# Side-chain swaps in a minibinder for a bacterial plasmid stabilization protein

Target, the plasmid stabilization protein: MRLQWSGKALSDLVRLHEFLAAVNKPAAARVVKSLTAATAGLIANPRIGEKREEFEPGEVRRILVGQYEMRYEIVESTVYVLRLWHTREER

Starting binder: MEEARRKVARVLRLLRERGSGRDYERFRRVLERLLARFERRARENGSDPYFQARLQLFLQLLTTIAFDVARGRVDPDIPDSFERLLRPQ

The two are predicted to dock like this:
Amino acid sequence: MRLQWSGKALSDLVRLHEFLAAVNKPAAARVVKSLTAATAGLIANPRIGEKREEFEPGEVRRILVGQYEMRYEIVESTVYVLRLWHTREER
Amino acid sequence: MEEARRKVARVLRLLRERGSGRDYERFRRVLERLLARFERRARENGSDPYFQARLQLFLQLLTTIAFDVARGRVDPDIPDSFERLLRPQ
């Protein structure tokens, strides 16, 4: 399995990092590290996330990483990170 | 820092070959400023976890945009993300 970040997912990560950096730089560093580390877990077990059937025929799934949600898609042998949100944003 | 320099050079070469002259000049200025800032910060406190996280973001953006340019597509959110990293912190 290979991993690829979409431009939108990286933009989300930068945005989340910058919001935290304004008030808590250690937390801003941790969010980058933890969300990036979570992608290694997806490579090892790509289908661990909850399937999002509204995106069919695409195989889109979600996982929770602390207070954040990562949406990703599996295409052949590649995991594409699509979007990241703080869980309160999703409501 | 050598990895960041190599990736910047690769992105700029790909943009010269496959992108527009406008995209090349926009990216060149932003990427050169970021590279200089990261080099300075690395000399000052390269082990700082906050610096390391920002460097990780920069390296990942460079990897993604190189992939996008090579296949003829550039997500407009990527240039904006580089410019956000230029803002003082």

All structures and binding outcomes here were estimated by computation, and none was measured.

Candidate 1. With Asp80 to Glu on the binder, predicted binding went up against the starting design. Neither side chain at this helix 4 position made steady contact with the target, so the contacts did not explain the gain. This candidate became the reference, the best design so far and the basis for the next swap.

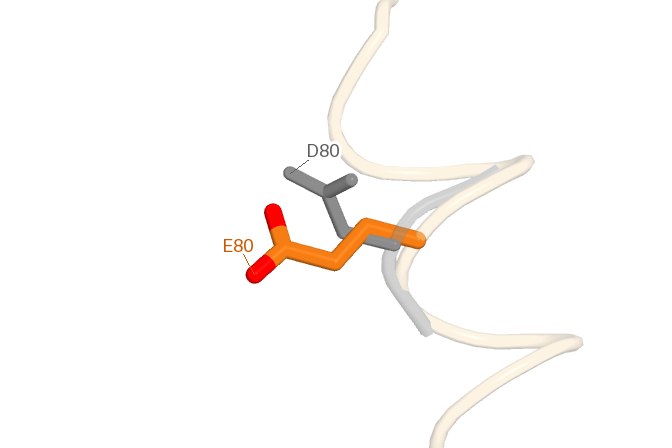
Binder Asp80 to Glu, with the old side chain in gray and the new in orange; target residues, blue in the close-ups, are too distant to appear here. These views use one predicted model apiece and draw its polar contacts as dashes; only those that persist from model to model count as bonds in the text.

Candidate 2. Owing to Arg84 to Glu in binder helix 4, the modelled interaction was severely undermined, and the swap was dropped. Both side chains lay against target Val14, but only arginine could form a salt bridge with target Glu18. Binder Arg87 also lost its bridge to Glu18, and a new one from binder Arg54 did not compensate. Placing an acid near another acid probably caused repulsion.

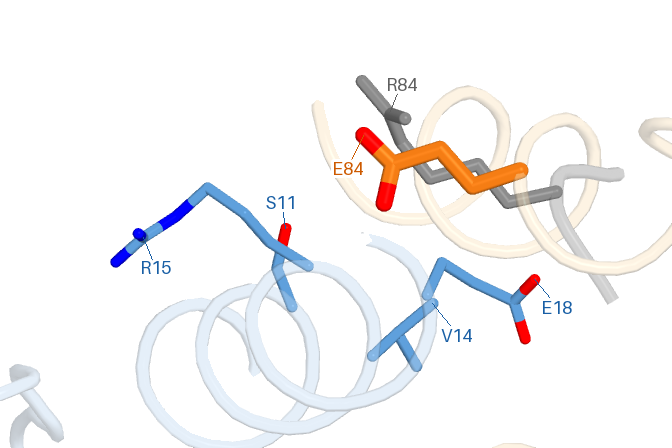
Binder Arg84 to Glu, with target Ser11, Val14, Arg15 and Glu18.

Candidate 3. Gln56 to Thr in binder helix 3 was predicted to strengthen the interface, and this candidate became the reference. Glutamine had touched target Val32 and Thr36, whereas threonine kept only Val32. Farther along the helix, binder Thr64 gained a hydrogen bond to target Gln4. The shorter side chain may have let the helix settle more favorably.

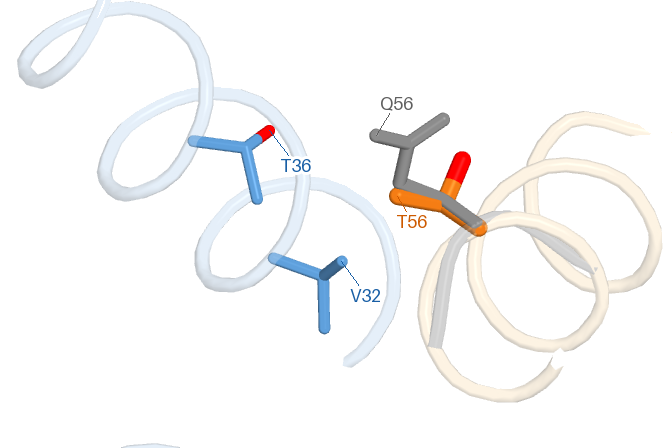
Binder Gln56 to Thr, with target Val32 and Thr36.

Candidate 4. The variant carrying Pro79 to Phe in binder helix 4 had a predicted affinity similar to that of the reference, which stood. Neither proline nor phenylalanine engaged the target steadily, so the aromatic ring added no lasting contact.

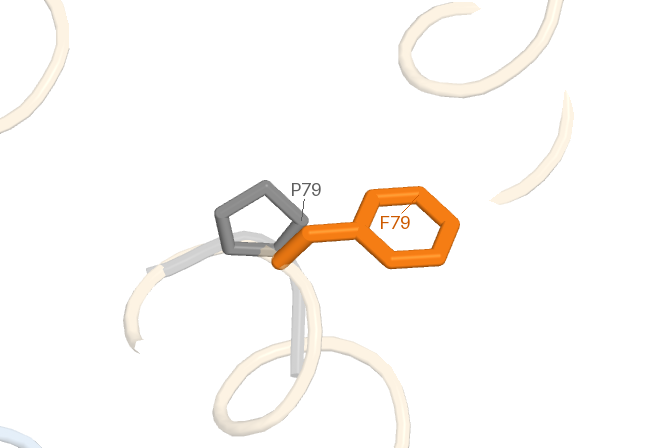
Binder Pro79 to Phe, with no target residue near enough to draw.

Candidate 5. Phe67 to Leu in binder helix 3 moved computed binding essentially nowhere and was not kept. Leucine rested against target Gln4 as phenylalanine had, suggesting that the ring was dispensable. The hydrogen bond from binder Thr64 to Gln4 disappeared without evident cost, which cautioned against crediting that bond alone for the gain in candidate 3.

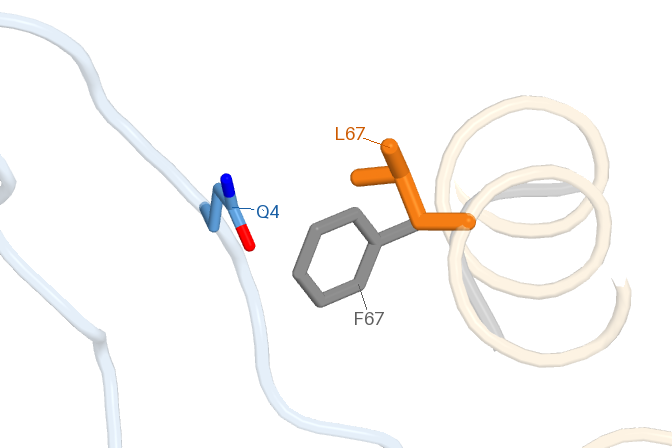
Binder Phe67 to Leu, with target Gln4.

Candidate 6. With Leu57 to Lys in binder helix 3, predicted binding fell far below the reference, and the swap was discarded. Leucine had nestled among target Leu13, Val14, His17 and Val32. The lysine variant could not be placed on the target with confidence. This largely nonpolar patch probably needed a hydrophobic partner, and burying a charge there would be costly.

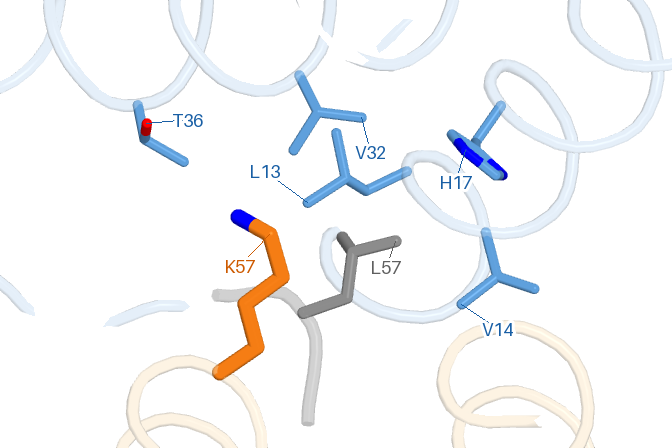
Binder Leu57 to Lys, with target Leu13, Val14, His17, Val32 and Thr36.

Candidate 7. Because of Leu61 to Met in binder helix 3, the modelled interaction was undermined, so leucine stayed. It had packed against target Leu10, which methionine only grazed. Binder Asp75 lost contact with target Gly7, and binder Asp77 lost target Ser11 and its salt bridge to target Lys8. New contacts from binder Arg54, Phe82 and Leu85 did not make up the difference. Leucine's branched shape seemed to matter as well as its hydrophobicity.

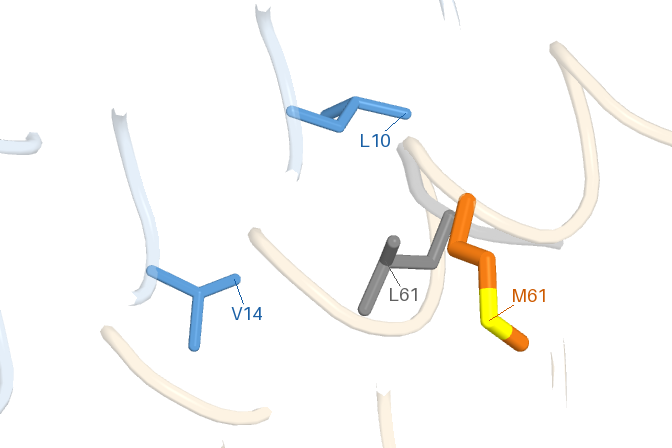
Binder Leu61 to Met, with target Leu10 and Val14.

Candidate 8. Glu83 to Gln in binder helix 4 was predicted to leave the interface intact, and the reference was retained. Neither residue had a steady partner on the target, consistent with this charge contributing little.

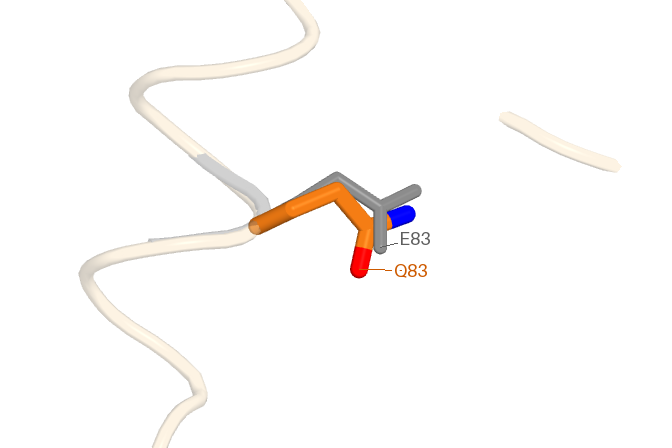
Binder Glu83 to Gln, with no target residue near enough to draw.

Candidate 9. The variant carrying Thr64 to Trp in binder helix 3 had far lower predicted affinity and was rejected. Threonine had hydrogen-bonded to target Gln4 and the backbone of target Trp5 while touching target Leu10. With tryptophan, no reliable binding arrangement emerged. The large indole probably could neither fit beside the target's strand nor replace the hydroxyl's bonds.

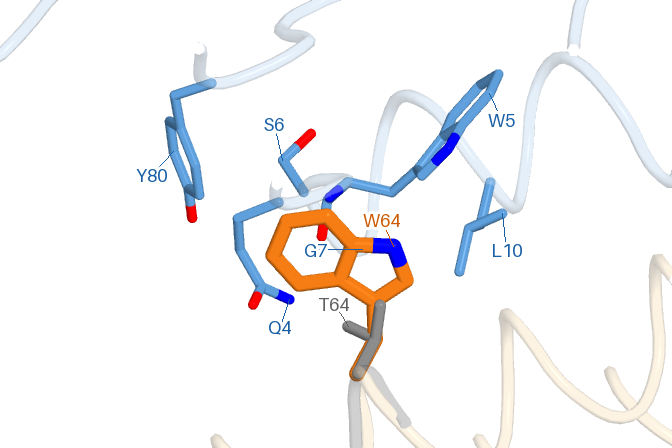
Binder Thr64 to Trp, laid onto the earlier design's pose, with target Gln4, Trp5, Ser6, Gly7, Leu10 and Tyr80.

Candidate 10. Together, the binder swaps Arg54 to Gly, Thr56 to Glu, Gln60 to Met and Pro79 to Tyr left computed binding about where it was, and none was kept. In helix 3, Gly54 nearly lost arginine's contact with target His17, and Glu56 traded target Val32 for packing and a hydrogen bond with target Thr36. Met60 kept target Leu10 and added target Trp5 and Thr36, while Tyr79 remained uninvolved. Gains and losses may have cancelled.

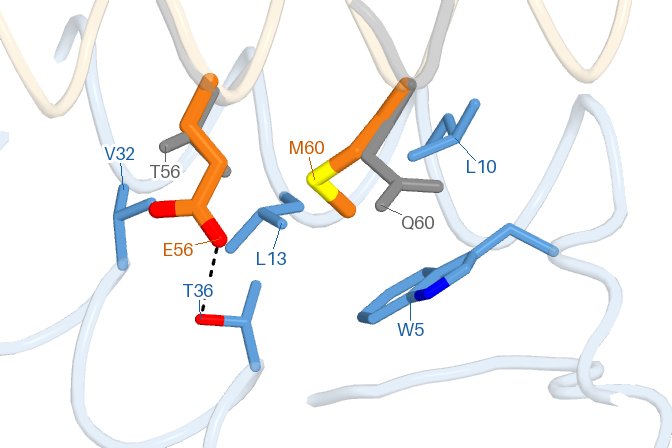
Binder Gln60 to Met and Thr56 to Glu, with target Trp5, Leu10, Leu13, Val32 and Thr36.

Candidate 11. With Leu57 to Gly on the binder, predicted binding dropped steeply, and the reference stood. No side chain remained to cover target Leu13, Val14, His17 and Val32, and the complex became uncertain. Glycine can also destabilize a helix. Taken with the lysine result, this suggested that the site needed nonpolar bulk.

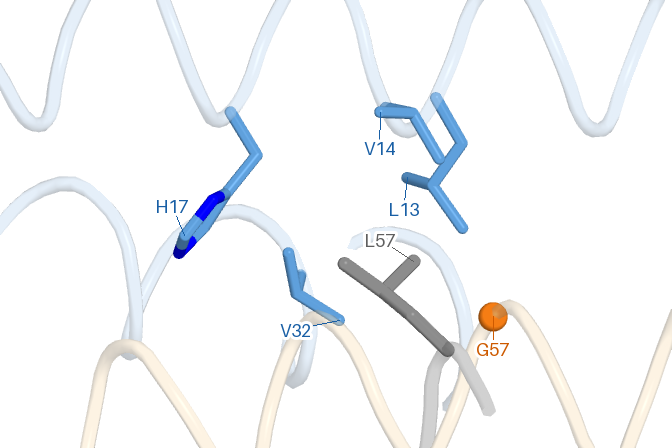
Binder Leu57 to Gly, with target Leu13, Val14, His17 and Val32.

Candidate 12. As a result of Leu61 to Gln on the binder, the modelled interaction was greatly undermined, and the swap was set aside. Glutamine still reached target Leu10, but binder Asp75 and Asp77 again lost their hold on target Gly7, Lys8 and Ser11. Both unbranched replacements had thus disturbed the same region, and the polar amide probably suited Leu10 even less than methionine did.

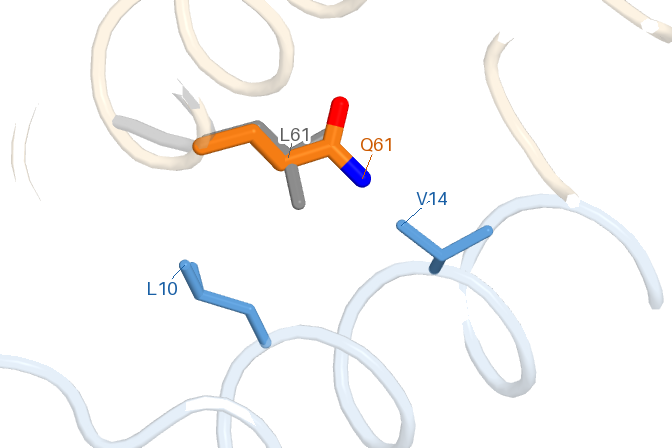
Binder Leu61 to Gln, with target Leu10 and Val14.

Candidate 13. The binder swaps Gly19 to Ala, Gln60 to Leu, Val69 to Leu and Ile78 to Val were jointly predicted to strengthen the interface, and all passed into the new reference. Leu60 touched target Trp5 as well as target Leu10, where glutamine had touched only Leu10. Val78 preserved isoleucine's contact with target Gly7, and positions 19 and 69 had no steady target contact before or after. Better nonpolar packing at position 60 was a plausible cause, but no swap was tested alone.

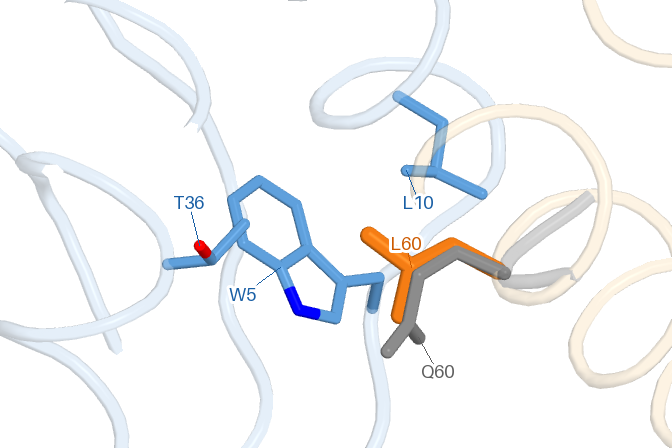
Binder Gln60 to Leu, with target Trp5, Leu10 and Thr36.

Candidate 14. The variant combining binder Phe67 to Ile, Asp75 to Glu, Asp77 to Arg and Val78 to Ser had much lower predicted affinity and was dropped. Ile67 still met target Gln4, but positions 75 and 78 let go of target Gly7, and Arg77 lost target Ser11 and the salt bridge to target Lys8. Binder Thr64 lost its contacts too, while binder Arg71 and Leu85 picked up target Gln4 and Val14, respectively. Reversing the charge opposite Lys8 probably contributed, although its share could not be separated.

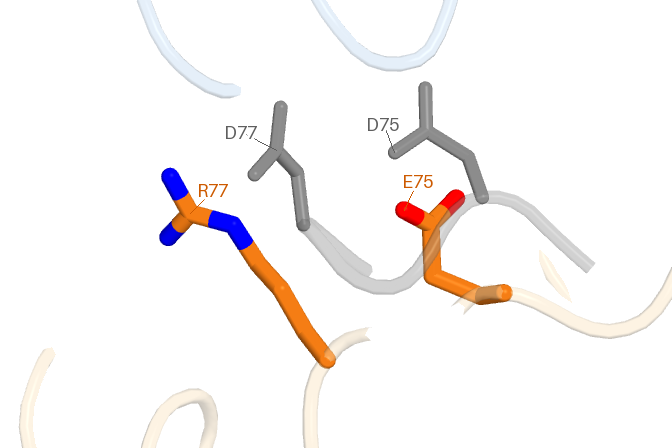
Binder Asp77 to Arg and Asp75 to Glu, with the old binder laid onto the new pose and no target residue near enough to draw.

Candidate 15. Thr63 to Asn in binder helix 3 pushed computed binding neither up nor down appreciably, so threonine stayed. Both small polar residues merely brushed target Gln4, which suggested a peripheral role.

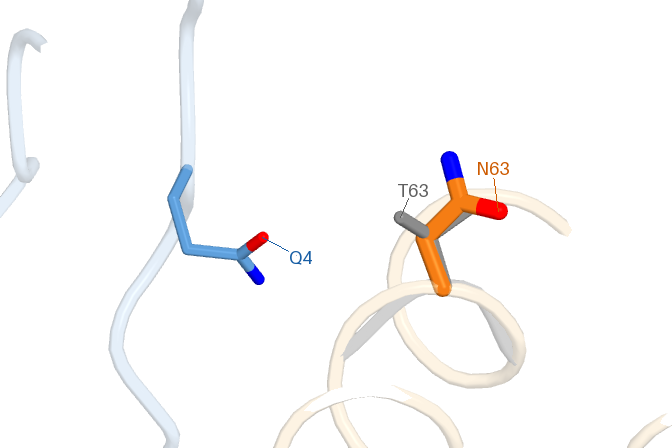
Binder Thr63 to Asn, with target Gln4.

Candidate 16. With Arg54 to Leu, Ser81 to Glu, Arg84 to Asn and Arg87 to Met on the binder, predicted binding went sharply down, and the set was discarded. Leu54 still touched target His17, but Glu81 lost target Val14. Asn84 gave up Val14 and the like-charged target Arg15, and the salt bridges from positions 84 and 87 to target Glu18 both vanished. The binder shifted, gaining Val14 through its Phe82 but losing contacts at its Thr64 and Asp75. The pattern echoed candidate 2, without isolating a cause.

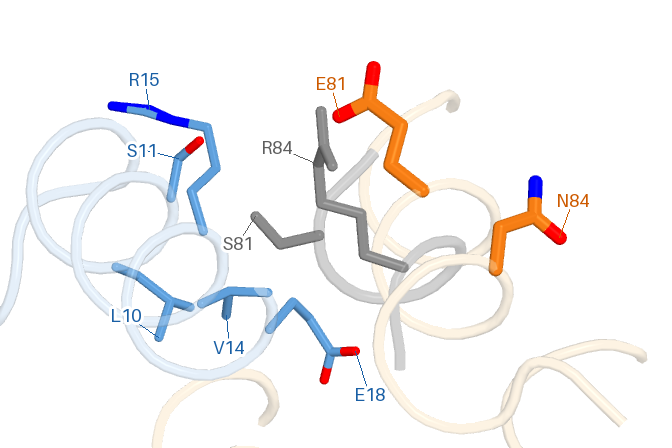
Binder Arg84 to Asn and Ser81 to Glu, with target Leu10, Ser11, Val14, Arg15 and Glu18.

Candidate 17. Through binder Tyr50 to His, Leu60 to Tyr, Thr63 to Ile and Arg87 to Leu, the modelled interaction was badly undermined, and the reference remained. Tyr50 had lain across target His17, Ala21 and Lys25, Leu60 had covered target Trp5 and Leu10, Thr63 had skimmed target Gln4, and Arg87 had paired with target Glu18. The variant gave no trustworthy complex, so the loss could not be traced to any one swap.

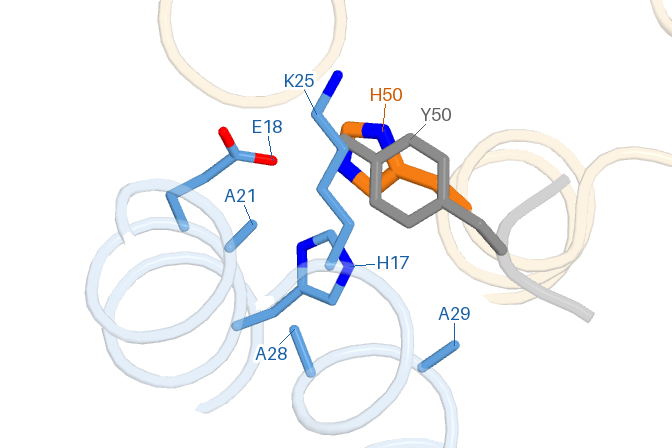
Binder Tyr50 to His, with target His17, Glu18, Ala21, Lys25, Ala28 and Ala29.

Candidate 18. The binder swaps Thr56 to Tyr, Leu60 to Ile, Val78 to Leu and Ser81 to Tyr were predicted to weaken the interface greatly and were not kept. Tyr56 moved from target Val32 to Thr36, Ile60 kept target Trp5 but lost Leu10, and Leu78 left target Gly7. Tyr81 only grazed target Ser11 and Val14, whereas serine had packed against Val14. Binder Thr64, Asp75 and Asp77 also lost interactions. The added bulk may have held the surfaces apart.

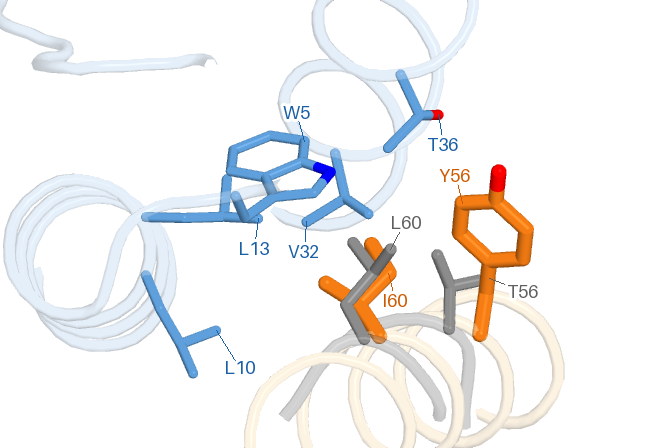
Binder Leu60 to Ile and Thr56 to Tyr, with target Trp5, Leu10, Leu13, Val32 and Thr36.

The best design overall was candidate 13, with a confidently modelled interface and far better predicted binding than the start. It carried Gly19 to Ala, Gln56 to Thr, Gln60 to Leu, Val69 to Leu, Ile78 to Val and Asp80 to Glu.

Final binder: MEEARRKVARVLRLLRERASGRDYERFRRVLERLLARFERRARENGSDPYFQARLTLFLLLLTTIAFDLARGRVDPDVPESFERLLRPQ

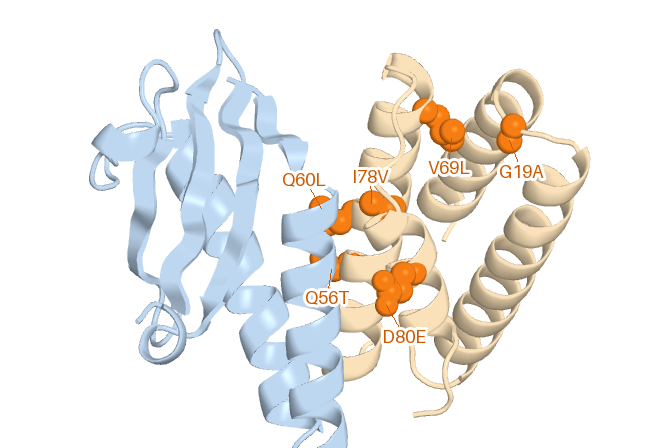
The final complex, with the target in pale blue, the binder in pale orange and side chains that differ from the start as orange spheres.

Against this target, the predictions favored a nonpolar face on binder helix 3: Leu57 on the target's Leu13, Val14, His17 and Val32 patch, Leu61 on target Leu10 and, less certainly, Leu60 on target Trp5 and Leu10. They favored compact threonines on either side, binder Thr56 against target Val32 and binder Thr64 hydrogen-bonding to target Gln4 and the Trp5 backbone. Binder Tyr50 and Ala53 extended this face but were never varied alone.

Around that core, the predictions favored complementary charges, most clearly binder Arg84 opposite target Glu18. Combined swaps also supported keeping binder Arg87 near Glu18, binder Asp77 opposite target Lys8, and small side chains at binder positions 78 and 81. Positions 63, 67, 79 and 83 tolerated the single swaps tried. The choices to avoid were lysine or glycine at binder position 57, methionine or glutamine at 61, a bulky ring at 64 and an acid at 84.